# Nanobody substitutions at a helical site on ferredoxin

A helix-borne leucine, its hydrophobic side chain close to several acidic residues, marked the site studied on this ferredoxin from Actinomycetota. The binder was a nanobody, varied in rounds that each began from the running best. All structures and binding effects were computed rather than measured, and they may be mistaken.

Target sequence: MTYVIGKECVDVVEKSCMQECPVDCIYEGARSMYINPDECVDCGACKLACRVEAIYWEGDLPEDELAHLADNAAFFEQVLPGRDAPLGTPGGASTVGRIGVDTPMVAGMPANESSNHRPENR

Starting nanobody: EVQLVESGGGLVQPGRSLTLSCAASGFTLSNYVMGWYRQAPGKQRELVAAIFRRFTRYADSVKGRFTISRDNAKNSIYLQMNSLRPEDTALYYCARWSIEYGGDPDVWGQGTQVTVSS

Modelled complex:
Amino acid sequence: MTYVIGKECVDVVEKSCMQECPVDCIYEGARSMYINPDECVDCGACKLACRVEAIYWEGDLPEDELAHLADNAAFFEQVLPGRDAPLGTPGGASTVGRIGVDTPMVAGMPANESSNHRPENR
Amino acid sequence: EVQLVESGGGLVQPGRSLTLSCAASGFTLSNYVMGWYRQAPGKQRELVAAIFRRFTRYADSVKGRFTISRDNAKNSIYLQMNSLRPEDTALYYCARWSIEYGGDPDVWGQGTQVTVSS
Repeated sequence: MTYVIGKECVDVVEKSCMQECPVDCIYEGARSMYINPDECVDCGACKLACRVEAIYWEGDLPEDELAHLADNAAFFEQVLPGRDAPLGTPGGASTVGRIGVDTPMVAGMPANESSNHRPENR
Repeated sequence: EVQLVESGGGLVQPGRSLTLSCAASGFTLSNYVMGWYRQAPGKQRELVAAIFRRFTRYADSVKGRFTISRDNAKNSIYLQMNSLRPEDTALYYCARWSIEYGGDPDVWGQGTQVTVSS
């Protein structure tokens, strides 16, 4: 079983979840965060911490977010744009830092303007 | 070409069983969330079951009676339907969830009819 970061995180990237993960299995892309399903221990602390309610236990994923189940896994199992090998199970987000790229699915999603945390006048 | 082809539908009596098959071509099925939808006349299409790796999900109306499974070697998913009821009568579709622009299924089969009547 695993937790899954859904579409509500895209272009928000709130990051409270990273601090609460006891196994440090939540990784930062560019537009979203990704939970490594092979590292996750099913504790749920990340869901409780997320202020935009973007994190679901896999059994509670909304029907229109089921693709994120496969997408969170793909972040680690497939070769991301600009890289030469899959991330696999890096063993800790804090030791590898920000990955800085997204899966093709997230990269292709429309901008989420309602989630922009910098709406001030510029 | 990406395709999904369903088979195994038919006319069955209430209480009997039927197995639906969905063969995928043009992509590796195990990399996607896959599922079964059904649509009865005059009703909206509804999700029946979904599968990805060890994850499975079922509509409440079919829990305990239907089982989704996957055979990676045959690049196929199946729906085992036990204890069939007249309300299970519908056109059953195999579907693949998108990996490009969000979470809606992007590939559909043409469907296989299941009719449950006495």

Numbering is sequential along each chain and follows no antibody scheme. In the starting model that leucine, target L66, met binder V33 in CDR1, F55 in CDR2 and W97 in CDR3. Binder F52 lay farther along the same helix, while binder R53 and R57 made polar contacts nearby.

## Round 1: V33Y/F55L

Prediction placed V33Y/F55L far below the starting design, which was kept. Binder V33 and F55 had both rested against target L66 and L69, with F55 also reaching E58. The variant could not be positioned reliably, so neither crowding by tyrosine nor poorer coverage by leucine could be established as the cause.

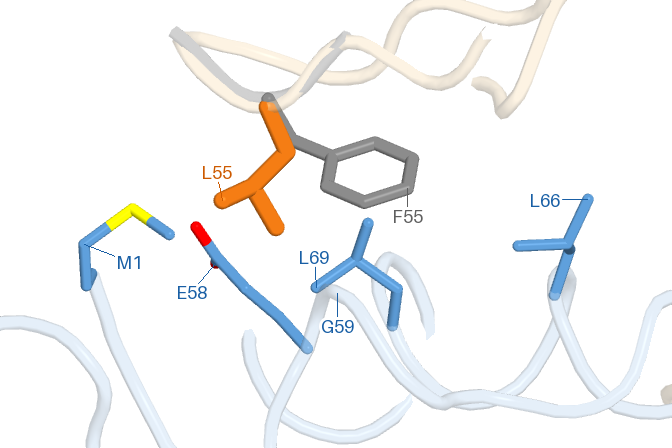
F55L, with the variant laid onto the earlier pose, showing the old side chain in gray, the new in orange and target residues including E58, L66 and L69 in blue. Only one of the repeated predictions is pictured each time, with dashes for its possible hydrogen bonds; the discussion ignores those that don't recur across predictions.

## Round 2: V33L

With V33L adopted, the target was expected to be held more tightly, and this variant became the running best. Valine had touched target L66 and L69, whereas leucine touched only L66. Binder Y37 also lost its hydrogen bond to target E63, and binder W97 its contact with L66. The longer side chain may have fitted better, but the contacts alone did not explain the gain.

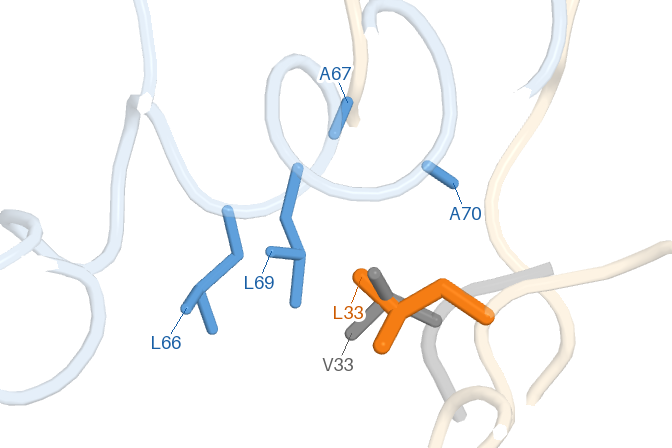
V33L beside target L66, A67, L69 and A70.

## Round 3: F52Y/R57K

Introduced into the running best, F52Y/R57K produced a predicted loss in binding. Tyrosine gained a hydrogen bond to target E77 but left L69. Arginine had hydrogen-bonded to the target backbone at E58, G59 and L61; lysine, with fewer donor groups, kept only the L61 bond and leaned on L66. New contacts elsewhere, including a salt bridge from binder R54 to target D38, evidently did not compensate.

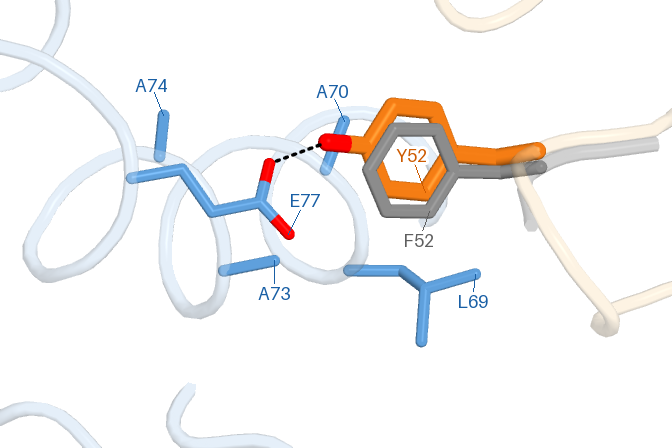
F52Y near target L69, A70, A73 and E77.

## Round 4: F52E

F52E was classed as strongly affinity-reducing in the prediction. Phenylalanine had covered target L69, A70 and A73, and no dependable arrangement emerged with glutamate. A carboxylate would probably be costly to bury against this nonpolar patch, especially near target E77.

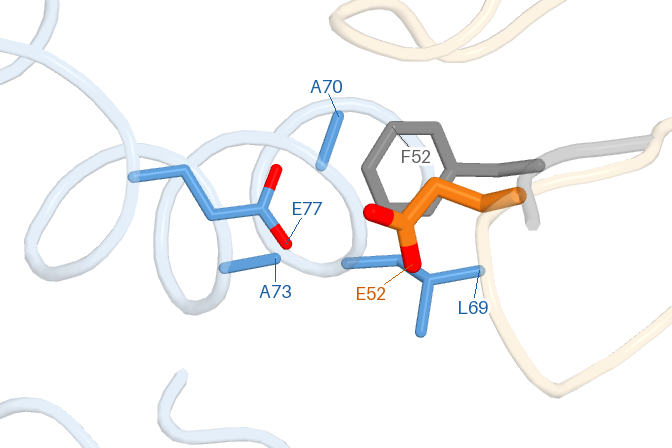
F52E with target L69, A70, A73 and E77.

## Round 5: F55M/G103R

The F55M/G103R variant was expected to bind far more weakly than the running best. Methionine retained the ring's contacts with target E58 and L69 but exchanged L66 for T2. Binder G103 had grazed target A67, and arginine merely grazed D64. Hydrogen bonds from binder R57 and I99 to the backbone of target E58 and M105, respectively, also disappeared. Either substitution could have been responsible.

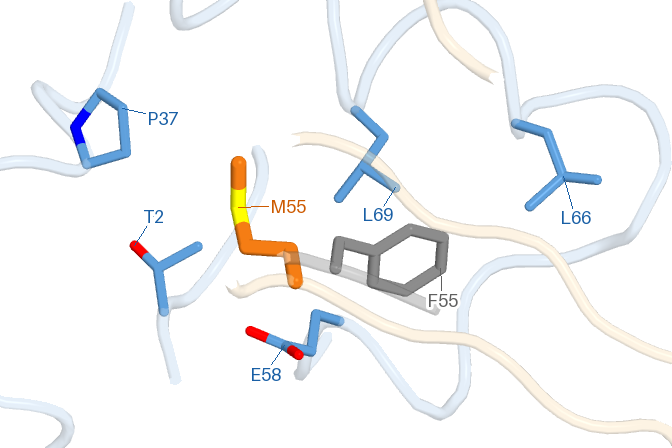
F55M among target T2, E58, L66 and L69.

## Round 6: S98D

Here S98D lowered modelled binding. Serine had only brushed target M105, and aspartate found no lasting partner. The contacts revealed little, although added negative charge might be unfavorable near so acidic a target.

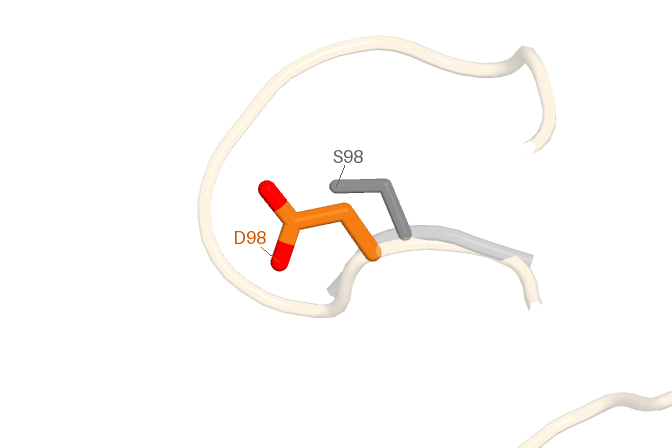
S98D, with no target residue close enough to be drawn.

## Round 7: N31T/G102P

The computed ranking put N31T/G102P above the running best, and both substitutions were carried forward. Threonine gave up asparagine's faint contact with target Q78. Proline settled against target M105 and M109, where glycine had only skimmed M105. Its ring plausibly supplied nonpolar surface and stiffened CDR3, although neither substitution was tested alone.

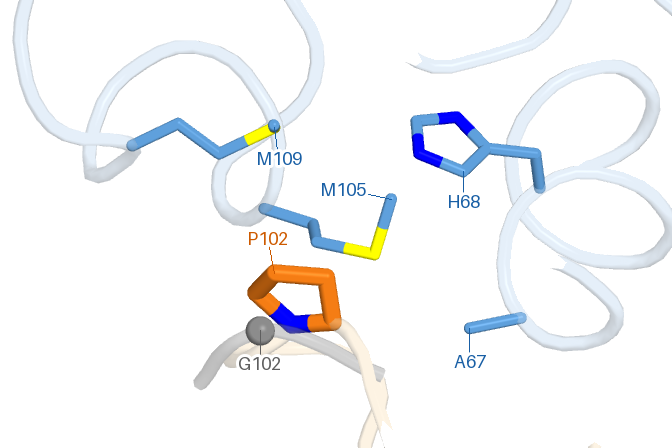
G102P beside target A67, H68, M105 and M109.

## Round 8: I99L/E100N

Adopting I99L/E100N was predicted to tighten the hold on the target, and the pair joined the running best. Binder I99 by then lay only loosely against target P104 and M105, whereas the differently branched leucine packed against A70. Asparagine, like glutamate before it, hardly reached P104 and M105. Better packing, removal of a negative charge, or both could have contributed.

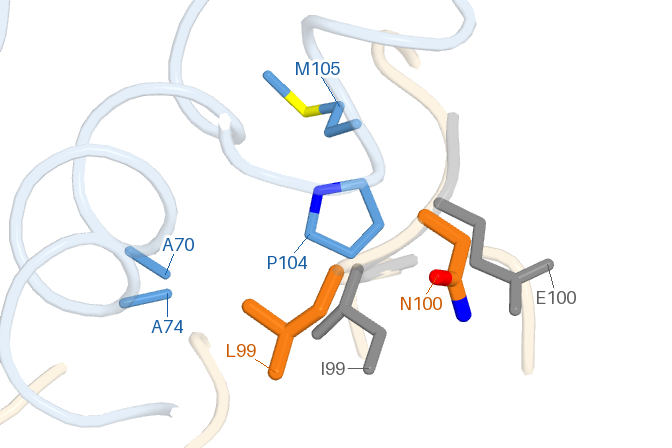
I99L/E100N with target A70, A74, P104 and M105.

## Round 9: F52Y

Introduced alone, F52Y brought a loss in computed binding. The ring still covered target L69, A70 and A73, but binder R53 lost contact with target P37, and binder L99 with target A70. Accommodating the hydroxyl may have displaced these neighbors.

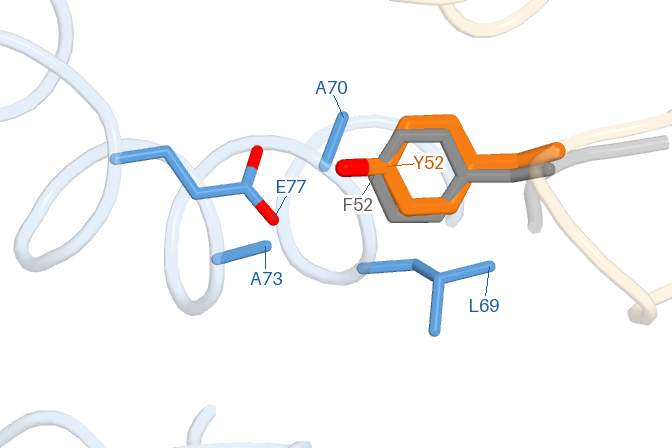
F52Y against target L69, A70, A73 and E77.

## Round 10: W97F/G103R

The prediction marked W97F/G103R as sharply affinity-reducing. In the running best, binder W97 rested on target L66 and A67; the smaller phenylalanine made no persistent contact. Neither did arginine, which replaced a glycine lying just within reach of A67. Lost tryptophan packing was a plausible cause, but G103R had now appeared in two large losses and could not be excluded.

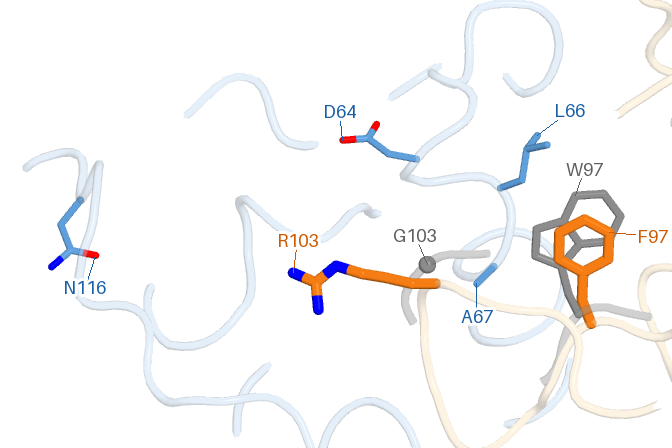
W97F/G103R near target D64, L66 and A67.

## Round 11: F55K

Much weaker binding than the running best was expected of F55K. Lysine formed a salt bridge with target E58 and a hydrogen bond to T2, but abandoned the ring's contacts with L66 and L69. Binder R57 also lost its bond to target G59, and binder R53 and L99 lost packing. The new polar pairings apparently could not replace coverage of the leucines.

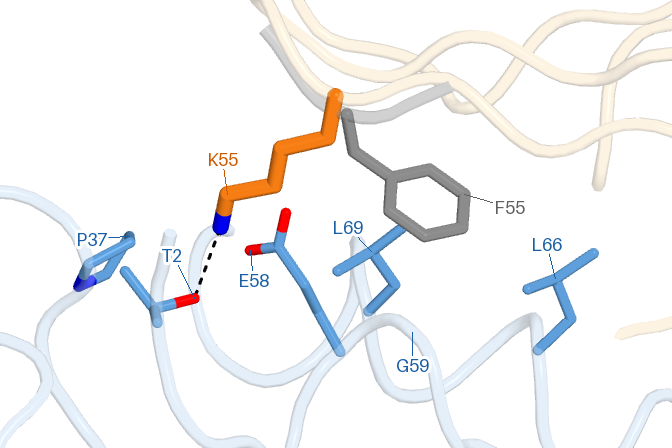
F55K among target T2, E58, L66 and L69.

## Round 12: N100P

In this round N100P lowered predicted binding steeply. Proline lay against target M105 and M109, where asparagine had only brushed P104 and M105, yet binder R53 and L99 parted from target P37 and A70, respectively. Proline's restricted backbone may have reshaped the loop at a cost greater than the local gain.

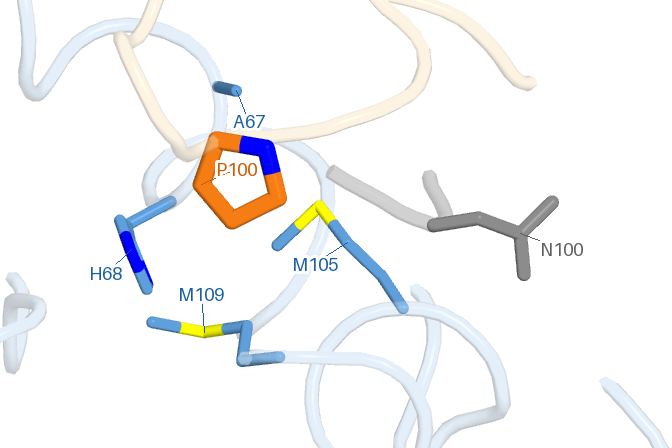
N100P near target M105 and M109, with the old binder laid onto the new pose.

## Round 13: R57Y/N100D

Modelling ranked R57Y/N100D below the running best. Tyrosine leaned on target L66 but made none of arginine's hydrogen bonds to the backbone of E58, G59 and L61. Aspartate remained peripheral, and binder L99 left target A70. The lost bonds offered a likely explanation, though their effect could not be separated from that of the added negative charge.

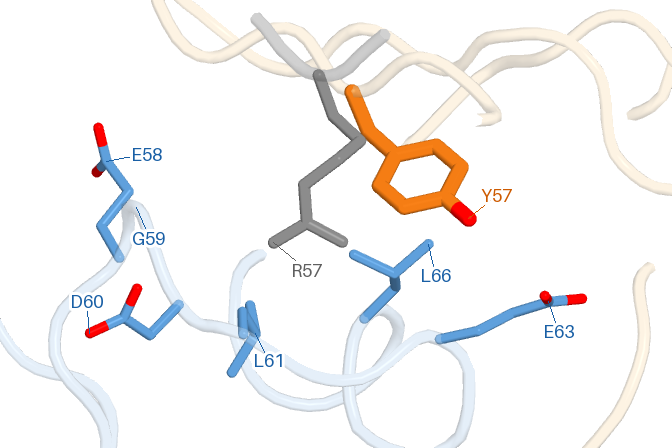
R57Y beside target E58, G59, L61 and L66.

## Round 14: F52V/Y101V

Were F52V/Y101V adopted, the target would be held far more weakly, according to the prediction. Binder F52 had spanned target L69, A70 and A73, while binder Y101 had scarcely met M105. No reliable complex was obtained, so the idea that valine was too small for the helical patch remained an inference.

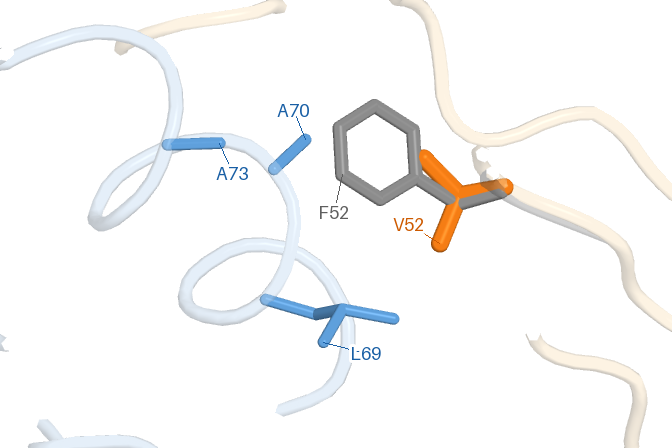
F52V with target L69, A70 and A73, the variant laid onto the earlier pose.

## Round 15: N100F

Placed in the running best, N100F produced essentially no net change in predicted binding and was not retained. Phenylalanine turned a glancing contact with target P104 into packing, suggesting that extra nonpolar surface at this edge was worth little.

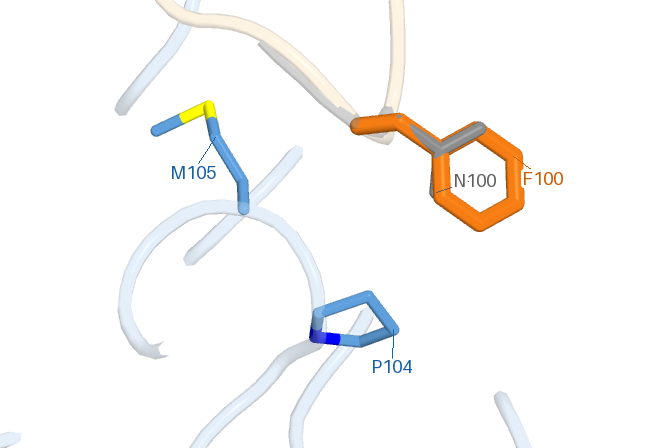
N100F beside target P104 and M105.

## Round 16: Y101S

Y101S was computed to be roughly affinity-neutral, and tyrosine was kept. Both side chains barely reached target M105, consistent with the ring contributing little. This also pointed to F52V as the likelier source of the loss in round 14.

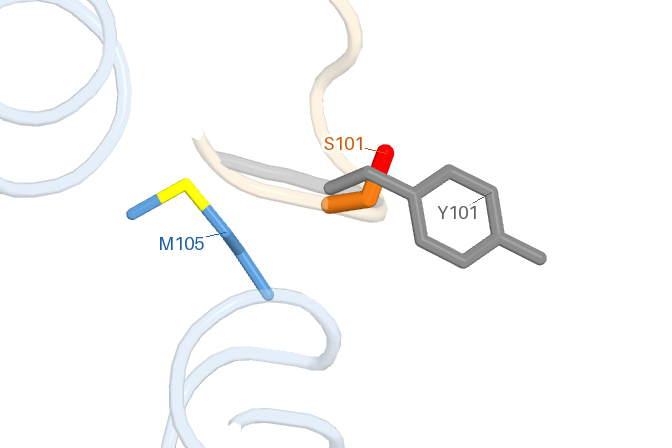
Y101S near target M105.

## Round 17: R53M

The R53M variant was predicted to bind more weakly than the running best. Arginine had rested on target P37 and formed salt bridges with D38 and E77. Uncharged methionine only grazed D38, and binder L99 lost target A70. A long side chain without positive charge therefore seemed insufficient.

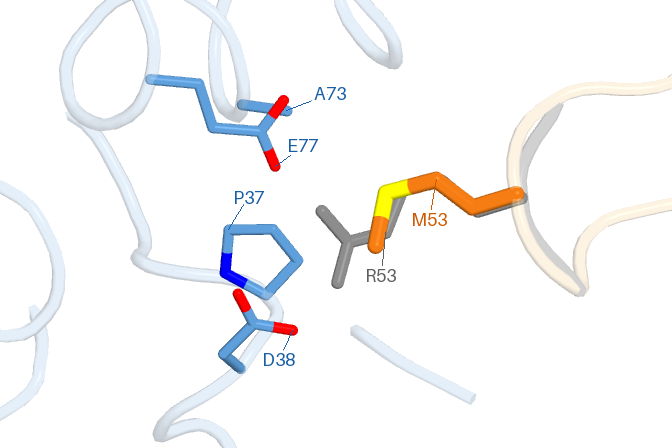
R53M with target P37, D38, A73 and E77.

## Round 18: F55Y/L99P

Here F55Y/L99P greatly lowered computed binding. Tyrosine preserved phenylalanine's contacts with target E58, L66 and L69, whereas proline surrendered leucine's contact with A70 and only skimmed M105. Binder R57 gained packing on target L66 but lost its bond to G59. The hydroxyl, a distorted CDR3, or both might have been responsible.

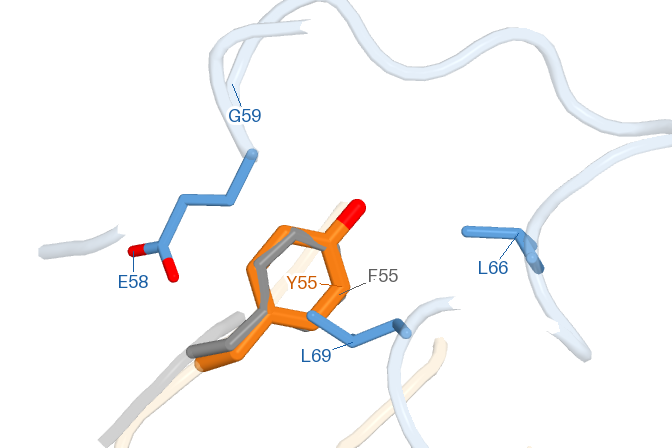
F55Y beside target E58, G59, L66 and L69.

## Round 19: R53N/W97Y

Prediction placed R53N/W97Y below the running best. The short, neutral asparagine lost the salt bridges to target D38 and E77, keeping only a faint touch on the latter. Tyrosine hardly reached target L66, where tryptophan had covered L66 and A67, and binder L99 again left target A70. Both substitutions removed contacts, so neither could be singled out.

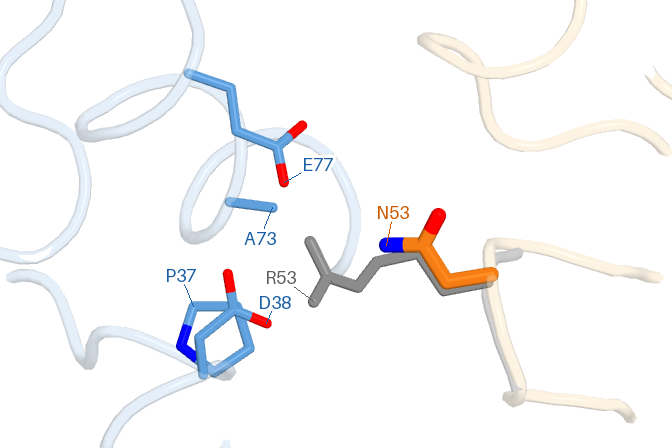
R53N near target P37, D38, A73 and E77.

## The overall best design

The best design carried N31T/V33L/I99L/E100N/G102P, accumulated in rounds 2, 7 and 8. It ranked far above the start in predicted binding, and its interface was modelled with confidence.

Final nanobody: EVQLVESGGGLVQPGRSLTLSCAASGFTLSTYLMGWYRQAPGKQRELVAAIFRRFTRYADSVKGRFTISRDNAKNSIYLQMNSLRPEDTALYYCARWSLNYPGDPDVWGQGTQVTVSS

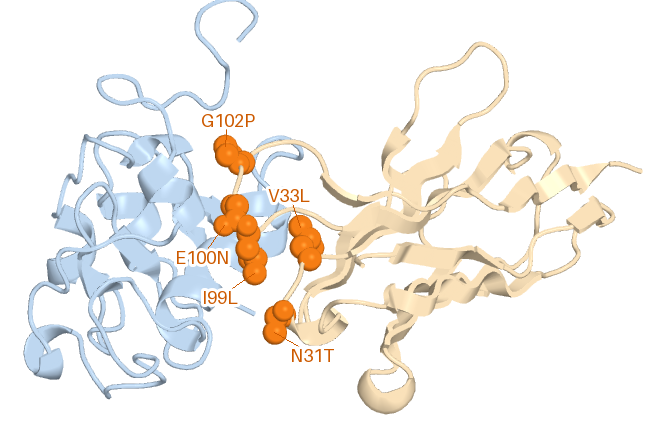
The whole final complex, with the target in pale blue, the binder in pale orange and side chains that differ from the start as orange spheres.

## What this target wants from a binder

The predictions favored hydrophobic coverage of the target helix from L66 to A73, supplied by binder L33, F52, F55, W97 and L99. Leucine outperformed valine at binder position 33, and phenylalanine was preferred at 52 and 55. Charged replacements of either ring brought large predicted losses, and even tyrosine was unfavorable at 52. Support for W97 and L99 was less direct, coming only from paired substitutions.

Around this core, the predictions favored two binder arginines: R53 to bridge target D38 and E77, and, on the evidence of paired substitutions, R57 to bond with the target backbone at E58, G59 and L61. In CDR3, proline at 102 accompanied a gain and met target M105 and M109, while N100F and Y101S were tolerated. The changes to avoid in that loop were aspartate at 98 and proline at 100 and, less certainly, proline at 99 and arginine at 103. Throughout, new polar contacts did not rescue variants that gave up packing on the target's leucines.